The target was the PTS EIIB type-4 domain-containing protein from Enterococcus.

Target sequence: MSEVVIDPQEYYVWLACENGWNRAVGFKAKIAGIDCSVVMVPIDPIEIVFSDLNSGSRILSLPISILDMIMCDTKEKMLVLMKENAGLAAKKIEYSGIDLVREESRKAKGSFEKKSGPMPDFEKTSVC

Starting minibinder sequence: MKVKKLSKEEKEKLYKEGVKLLKELKKEAKEKYGDDEEKQAPVNKFKKQLKLFKEAGGINAIYELDLD

The predicted pose of the binder on its target:
């Protein structure tokens, strides 16, 4: 299985959205060699969204249930759930090929920043 | 780089659905755990994230990395 490592530090991360950079609470991860963000999106169904960290562009969204969400009563349980779902994101990265993902990340970042300005810095949500 | 375009009305609908879902989460958490404050953490995280997206103008479409 591909390696999935999720940094347990929670950050404000940035998503490349139609209206510009959107701030979200999430985690940084290394998934199949790609730096990613992992963000819970509060829609119906609830989604875990895996994005390319450097471009803010989405790689894969996966639904979770209300029960999944309420069972994650600690950060550690949420990280376990995210890690369990990251296997499919890893498969998508591997199927596409890491070199293609890196090239598309570079292109997406360049294109989006021309429209919306540079991605802001990643800030921690709490003091360690 | 692709994005799913959402109308202003669709963004508002997604936000309203998120608020309705928050109420469902509160109900399910209470039914499962009672009034235990520690067990409300997922509800509070959901609420915080929903608030951040509202501050960005609603639940906006995310550009997709072009892997296909």
């Amino acid at each position: 299985m591909s390696e999935v490592v999720i940094d347990p530090q929670e950050y404000y991360v940035w998503l490349a959205c139609e209206n510009g950079w959107n701030r979200a609470v999430g985690f940084k991860a290394k998934i199949a060699g790609i730096d990613c963000s992992v963000v819970m999106v509060p829609i119906d169904p609830i989604e875990i969204v895996f994005s390319d960290l450097n471009s803010g562009s989405r790689i894969l969204s996966l639904p979770i249930s209300i029960l999944d969400m309420i069972m994650c009563d600690t950060k550690e349980k949420m990280l376990v759930l995210m890690k369990e779902n990251a296997g499919l994101a890893a498969k998508k990265i591997e199927y596409s090929g890491i070199d293609l993902v890196r090239e598309e990340s570079r292109k997406a970042k360049g294109s989006f920043e021309k429209k919306s300005g540079p991605m802001p810095d990643f800030e921690k949500t709490s003091v360690c | 780089m692709k994005v799913k375009k959402l109308s202003k009305e669709e963004k508002e609908k997604l936000y309203k659905e998120g608020v309705k879902l928050l109420k469902e989460l509160k109900k399910e958490a209470k039914e499962k755990y009672g009034d235990d404050e520690e067990k409300q953490a997922p509800v509070n995280k959901f609420k915080k994230q929903l608030k951040l997206f509202k501050e960005a103008g609603g639940i906006n479409a995310i550009y997709e990395l072009d892997l296909d």

All structures and outcomes were computed rather than measured, so every effect on binding is a prediction.

The K39G+F53Y mutant was far inferior by the score to the starting design, which remained the template, the design on which further swaps were made. Binder Lys39 had formed a salt bridge with target Asp73, and glycine made no lasting contact. Binder Phe53 had rested against target Leu15, Ala24, Val41 and Pro42, of which tyrosine kept only Pro42. A hydroxyl may suit this nonpolar patch poorly, although either swap could have caused the decline.

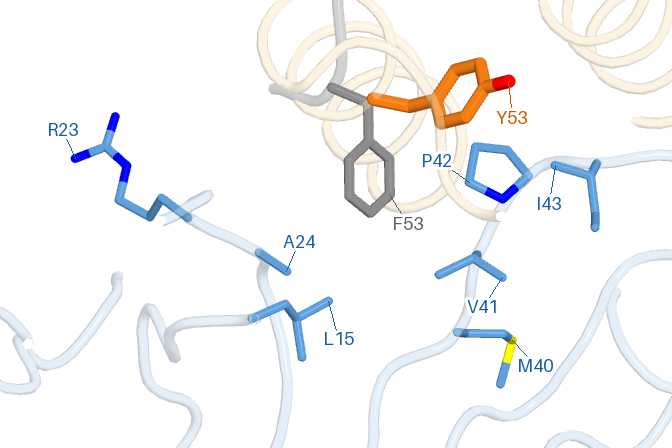
F53Y near target Leu15, Ala24, Val41 and Pro42, with the old side chain in gray, the new one in orange and target residues in blue. In every panel, a dashed line is a polar contact in that particular model; the description keeps to bonds found in a majority of the models.

E55D+I62A also proved far inferior to the template. Binder position 55 had no steady contact as either acid. Binder Ile62 had leaned on target Arg58, whereas alanine only grazed that area, and binder Phe53, Ala56 and Asn60 each lost some packing. The reduced nonpolar bulk at position 62 was the likelier cause.

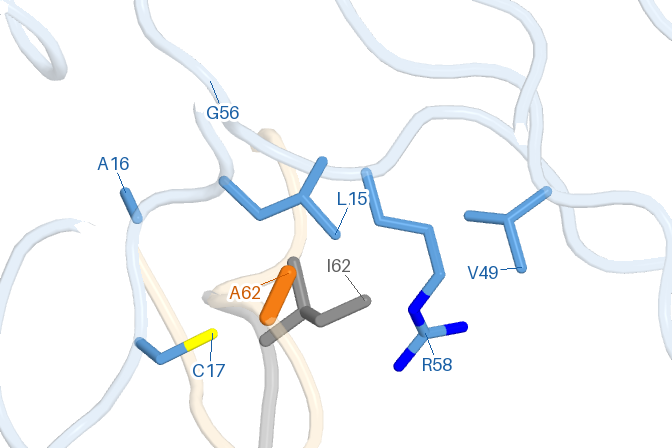
I62A beside target Leu15, Cys17 and Arg58.

By the score, M1L+L65R was far inferior. Binder Met1 had lain against target Ala108 and Phe112, while binder Leu65 had touched target Ser57 and Glu104 and shared a backbone hydrogen bond with Arg58. The mutant could not be placed reliably on the target, so its contacts were unknown. A long, charged side chain at position 65 may have disturbed the backbone pairing.

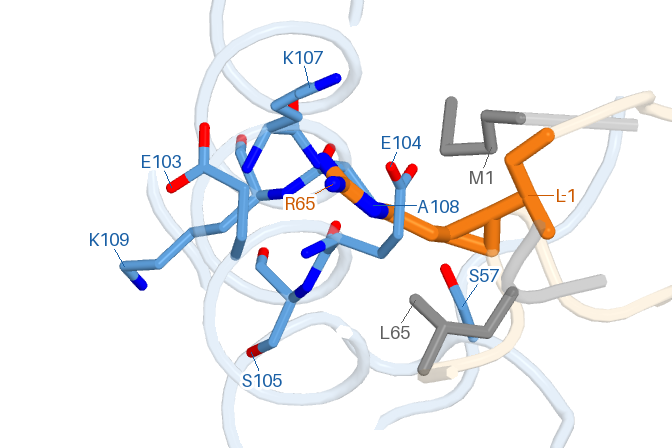
M1L+L65R laid onto the template's pose, near target Ser57, Glu104 and Ala108.

The Y33Q+Q49R mutant was likewise far inferior. Binder Tyr33 had hydrogen-bonded to the backbone of target Ile70, and binder Gln49 to the backbone of target Val25 and Met40. No dependable binding arrangement emerged after the swaps. A glutamine amide can both donate and accept hydrogen bonds, so the longer arginine side chain, which only donates, was plausibly a poor substitute.

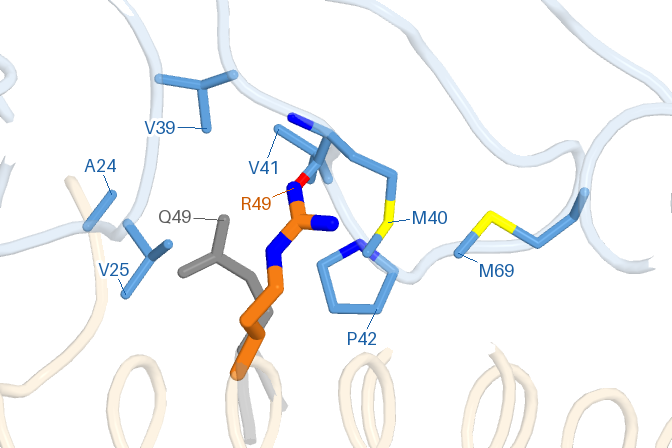
Q49R laid onto the template's pose, among target Ala24, Val25, Met40 and Pro42.

V3I+P42G was superior by the score and became the template. Binder Ile3 settled against target Glu18, which valine had hardly reached. At the start of the binder's second helix, Pro42 had contacted target Met69, Ile70 and Asp73, and glycine instead made a backbone hydrogen bond with target Cys72. Glycine has the backbone NH that proline lacks and allows a closer approach, which may have helped, though neither swap was tested alone. The gain came despite loss of the salt bridge from binder Lys39 to target Asp73.

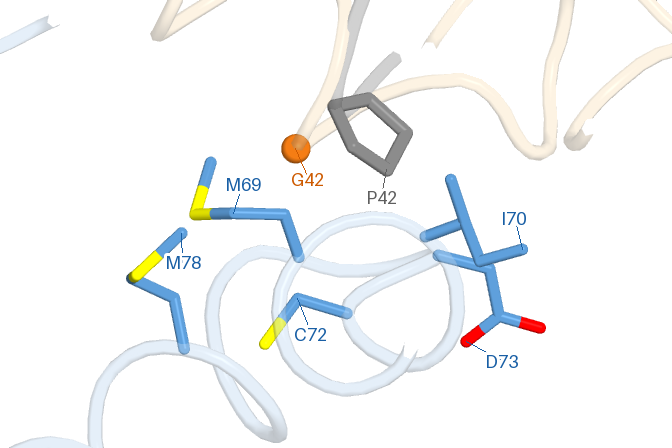
The binder's P42G swap beside target Met69, Ile70, Cys72 and Asp73.

Against this new template, F46W was far inferior. Binder Phe46 had sat against target Met40, Pro42 and Ile46. Tryptophan traded the Ile46 contact for target Met69 and Met78, while binder Tyr33 and Gly42 lost their hydrogen bonds to the target backbone. The larger ring apparently found new partners at the expense of the close fit nearby.

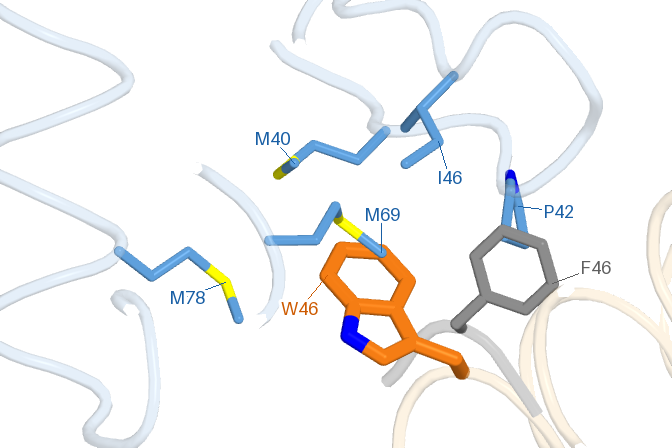
F46W among target Met40, Pro42, Ile46, Met69 and Met78.

Combining L50W+A61G gave a far inferior mutant. Binder Leu50 had touched target Pro42, and the backbone of binder Ala61 had hydrogen-bonded to target Glu18. The mutant's position on the target was uncertain. Tryptophan may have crowded the helix face, or glycine may have loosened the loop, but no contacts were available to distinguish these possibilities.

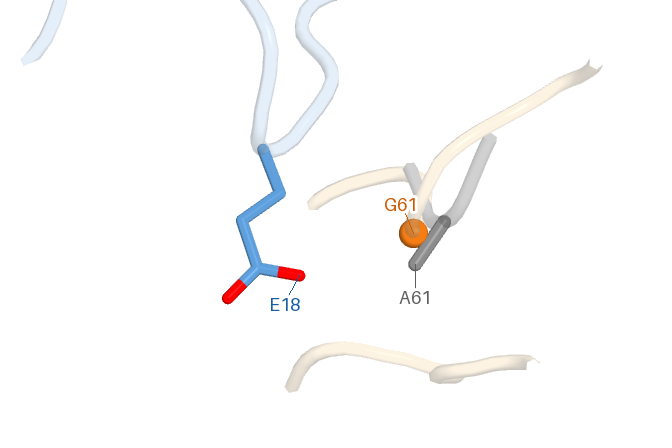
A61G next to target Glu18.

E24L+E28D was inferior by the score. Both positions in the binder's first helix kept their partners, with Leu24 on target Ile66 and Asp28 on target Ile70. Further along, binder Lys32 left target Met71, and the hydrogen bond of binder Tyr33 moved from the target's Ile70 backbone to Asp73. This suggested a small shift of the helix, since contacts at the swapped sites did not explain the result.

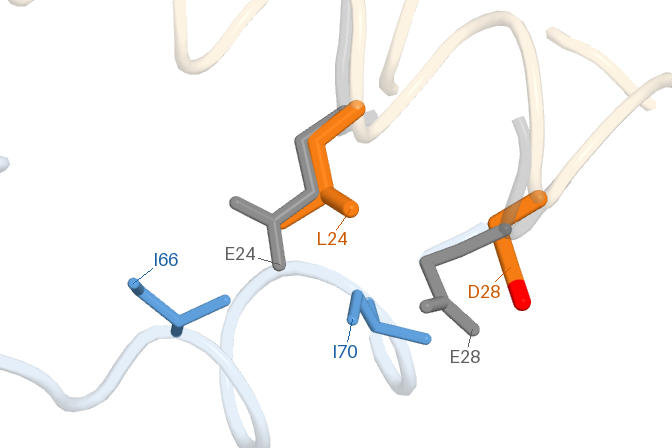
E24L+E28D near target Ile66 and Ile70, with the template laid onto the mutant's pose.

The single swap F46G was far inferior to the template. Without its ring, binder position 46 only brushed target Met40 and Pro42 and no longer reached Ile46. Binder Tyr33 again lost its bond to target Ile70. Taken with the tryptophan result, this implied that the hydrophobic site favored a side chain of about phenylalanine's size.

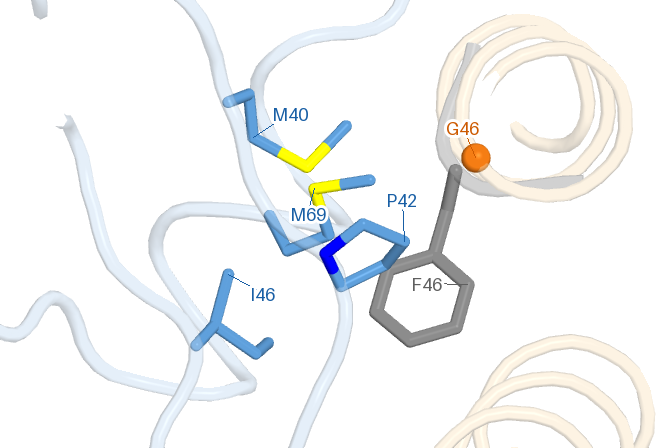
F46G facing target Met40, Pro42, Ile46 and Met69.

The score rated L50Y+N60S far inferior. Binder Tyr50 kept the leucine's contact with target Pro42 and added Ile43. Binder Asn60, however, had hydrogen-bonded to target Asn19 and Asn22, and the shorter serine made neither bond. Losing these amide pairings was a plausible cause, although the added bulk at position 50 could also have contributed.

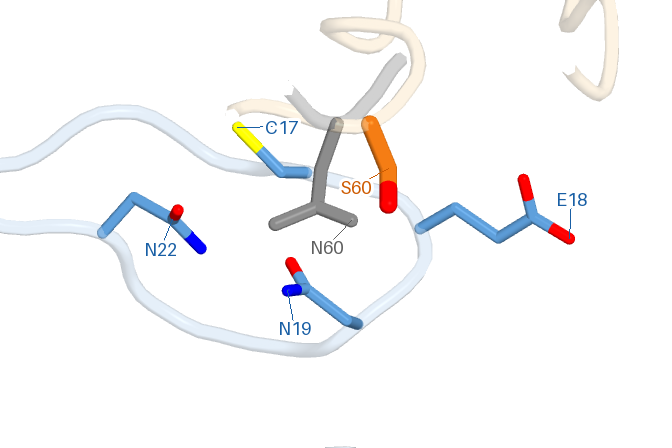
N60S beside target Cys17, Glu18, Asn19 and Asn22.

E28I+Y33I was far inferior as well. Binder position 28 stayed on target Ile70. Binder Tyr33 had covered target Ile70 and Asp73 and bonded to the Ile70 backbone, whereas isoleucine, which is shorter and has no hydroxyl, scarcely reached them. Binder Lys32 and Lys39 also lost packing in this region. The contacts pointed to the missing tyrosine, without excluding an effect of the other swap.

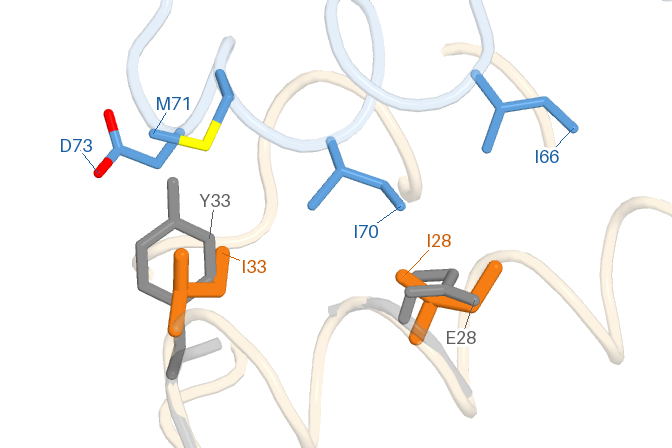
E28I+Y33I near target Ile66, Ile70, Met71 and Asp73.

The I62F mutant was superior by the score and was carried forward as the template. In the preceding template, binder Ile62 had only skimmed the target's strands, whereas phenylalanine packed against target Leu15, Cys17, Val41 and Arg58. As the only swap, it accounted for the gain. The ring probably filled a largely nonpolar hollow, a reading consistent with the decline of the mutant that carried alanine here.

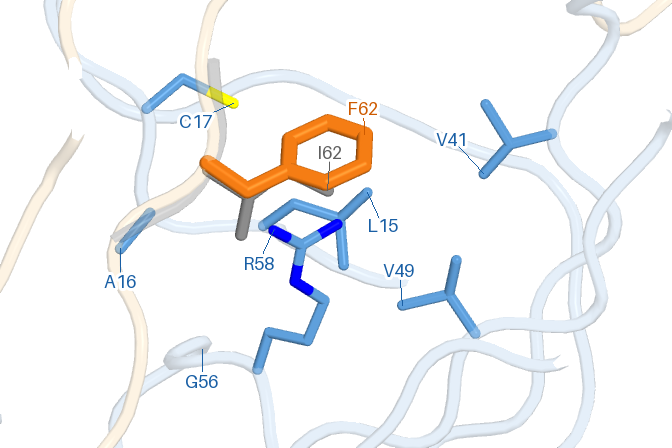
I62F among target Leu15, Cys17, Val41 and Arg58.

K45Q was comparable to the template by the score and was not retained. The salt bridge from binder Lys45 to target Glu10 became a neutral hydrogen bond, and glutamine touched target Val25 and Met40 as well as Met78. Binder Lys48 meanwhile formed its own salt bridge with target Glu10, which may have compensated for the missing charge.

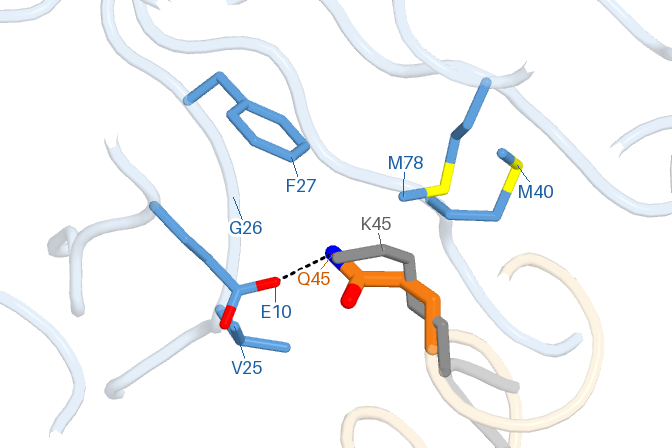
K45Q near target Glu10, Val25, Met40 and Met78.

G18Y yielded a far inferior mutant. Binder Gly18, in the first helix, had made only glancing contact with target Pro42. Tyrosine packed against target Pro42, Ile43 and Pro45 and hydrogen-bonded to the backbone of that loop, yet binder Lys11, Leu21 and Lys32 lost contacts with target Glu18, Asp44 and Met71, respectively. The ring may have acted as a wedge that unseated the rest of the helix.

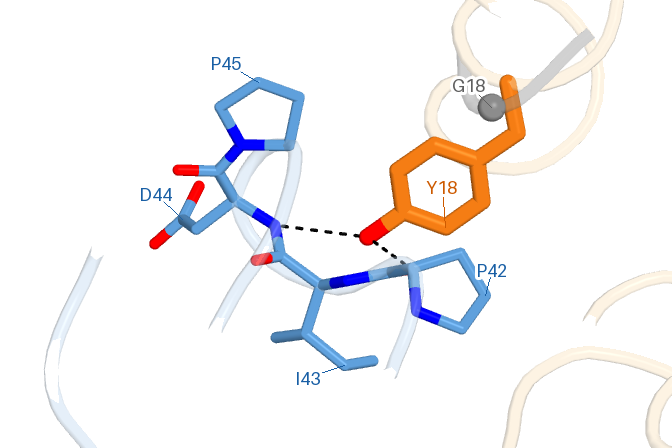
G18Y beside target Pro42, Ile43, Asp44 and Pro45.

By the score, Q49Y+L52I was far inferior to the template. Binder Gln49 had bonded to the backbone of target Val25 and Met40, and binder Leu52 had covered target Tyr12, Ala24 and Val25. As in the mutant with arginine at position 49, no reliable complex was predicted. This suggested a need for the glutamine amide, although the β-branched isoleucine could also have fitted the helix poorly.

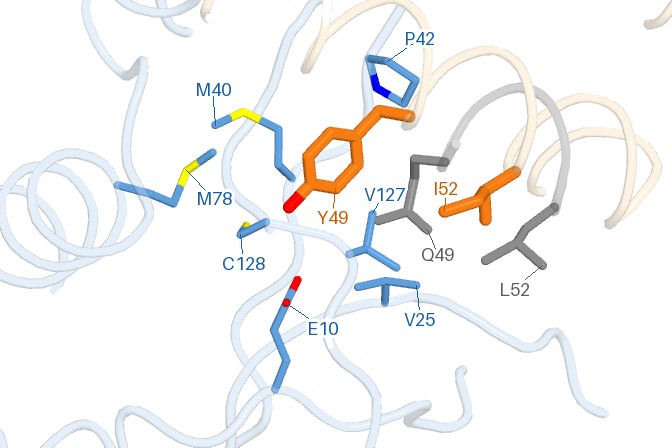
Q49Y+L52I with target residues including Val25, Met40 and Pro42.

G18A+A41V was superior by the score and replaced the template. Binder Ala18 still only grazed target Pro42, and binder Val41 touched target Asp73 and Thr74 as alanine had. Elsewhere, binder Lys39 regained its salt bridge with target Asp73, and binder Lys48 reached target Val127. Contacts at the swapped sites did not explain the gain. Alanine may have steadied the helix without tyrosine's bulk, or valine may have fitted more snugly.

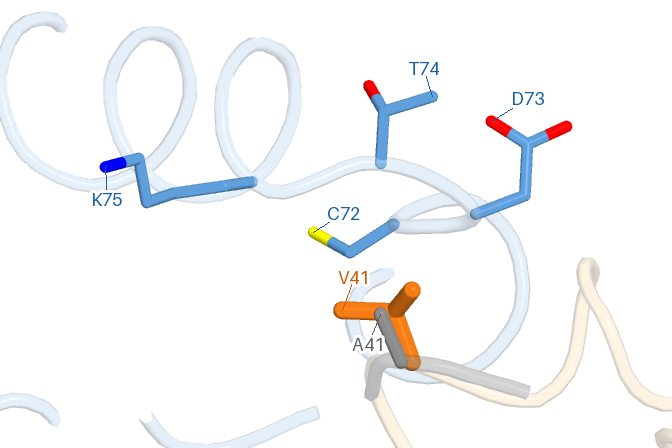
A41V against target Cys72, Asp73, Thr74 and Lys75.

A29M was on a par with the template and was not adopted. Binder position 29 contacted target Ile70 with either side chain. Binder Gln40 gained a hydrogen bond to the backbone of that residue, but binder Leu25 lost target Ile46 and Ile66, and binder Glu17 approached the like-charged target Asp44. The gains and losses appeared to cancel.

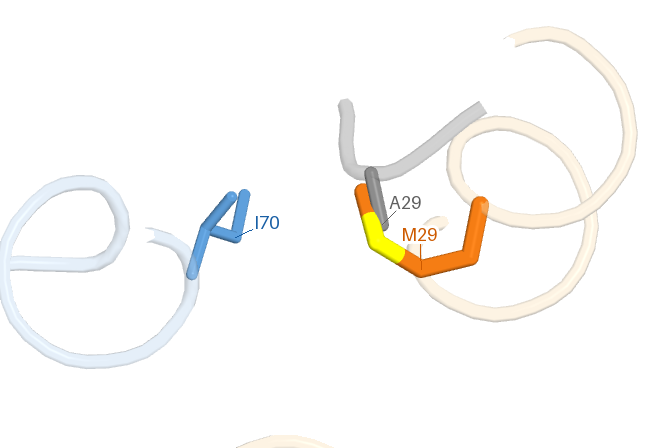
A29M next to target Ile70.

The best design carried V3I+G18A+A41V+P42G+I62F. It was far superior to the starting design by the score, and its interface was predicted with confidence.

Final sequence: MKIKKLSKEEKEKLYKEAVKLLKELKKEAKEKYGDDEEKQVGVNKFKKQLKLFKEAGGINAFYELDLD

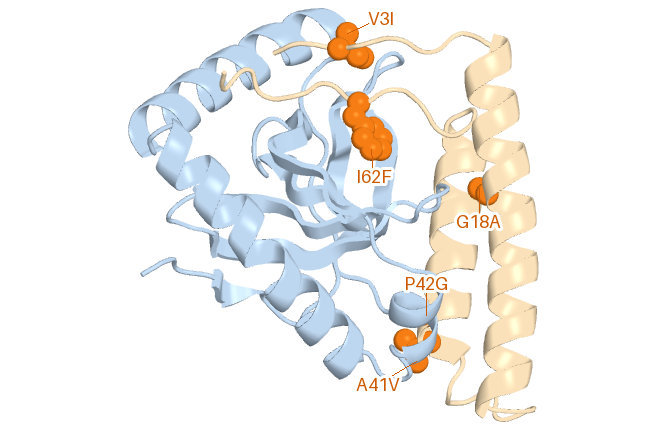
The whole final complex, with the target in pale blue, the binder in pale orange and side chains that differ from the start as orange spheres.

Overall, the predictions favored a binder whose second helix presented closely sized hydrophobic side chains around target Pro42. Binder Phe46 also covered target Met40 and Ile46, and tolerated neither tryptophan nor glycine. Paired swaps gave less direct support for binder Leu50 and Phe53, and for an amide at binder position 49 to bond with the backbone of target Val25 and Met40.

On one side of this core, the predictions favored an aromatic ring at binder position 62 against target Leu15, Cys17, Val41 and Arg58, the only gain traced to a single swap. Around it, binder Asn60 bonded to target Asn19 and Asn22, while binder Ala61, Tyr63 and Leu65 paired with the target backbone. On the other side, the favored binder used Tyr33 and Gly42 to bond with the backbone of target Ile70 and Cys72. Modest nonpolar residues at binder positions 3, 18 and 41 accompanied gains, whereas positions 29 and 45 accepted methionine and glutamine, respectively, with little effect.

The predictions disfavored mutants with added bulk at binder positions 18, 46, 49 or 50, shorter side chains at 33, 46, 60 or 62, or more polar residues at 53 or 65, although only positions 18 and 46 were implicated by single swaps. New local contacts did not ensure better predicted binding when established ones were lost elsewhere.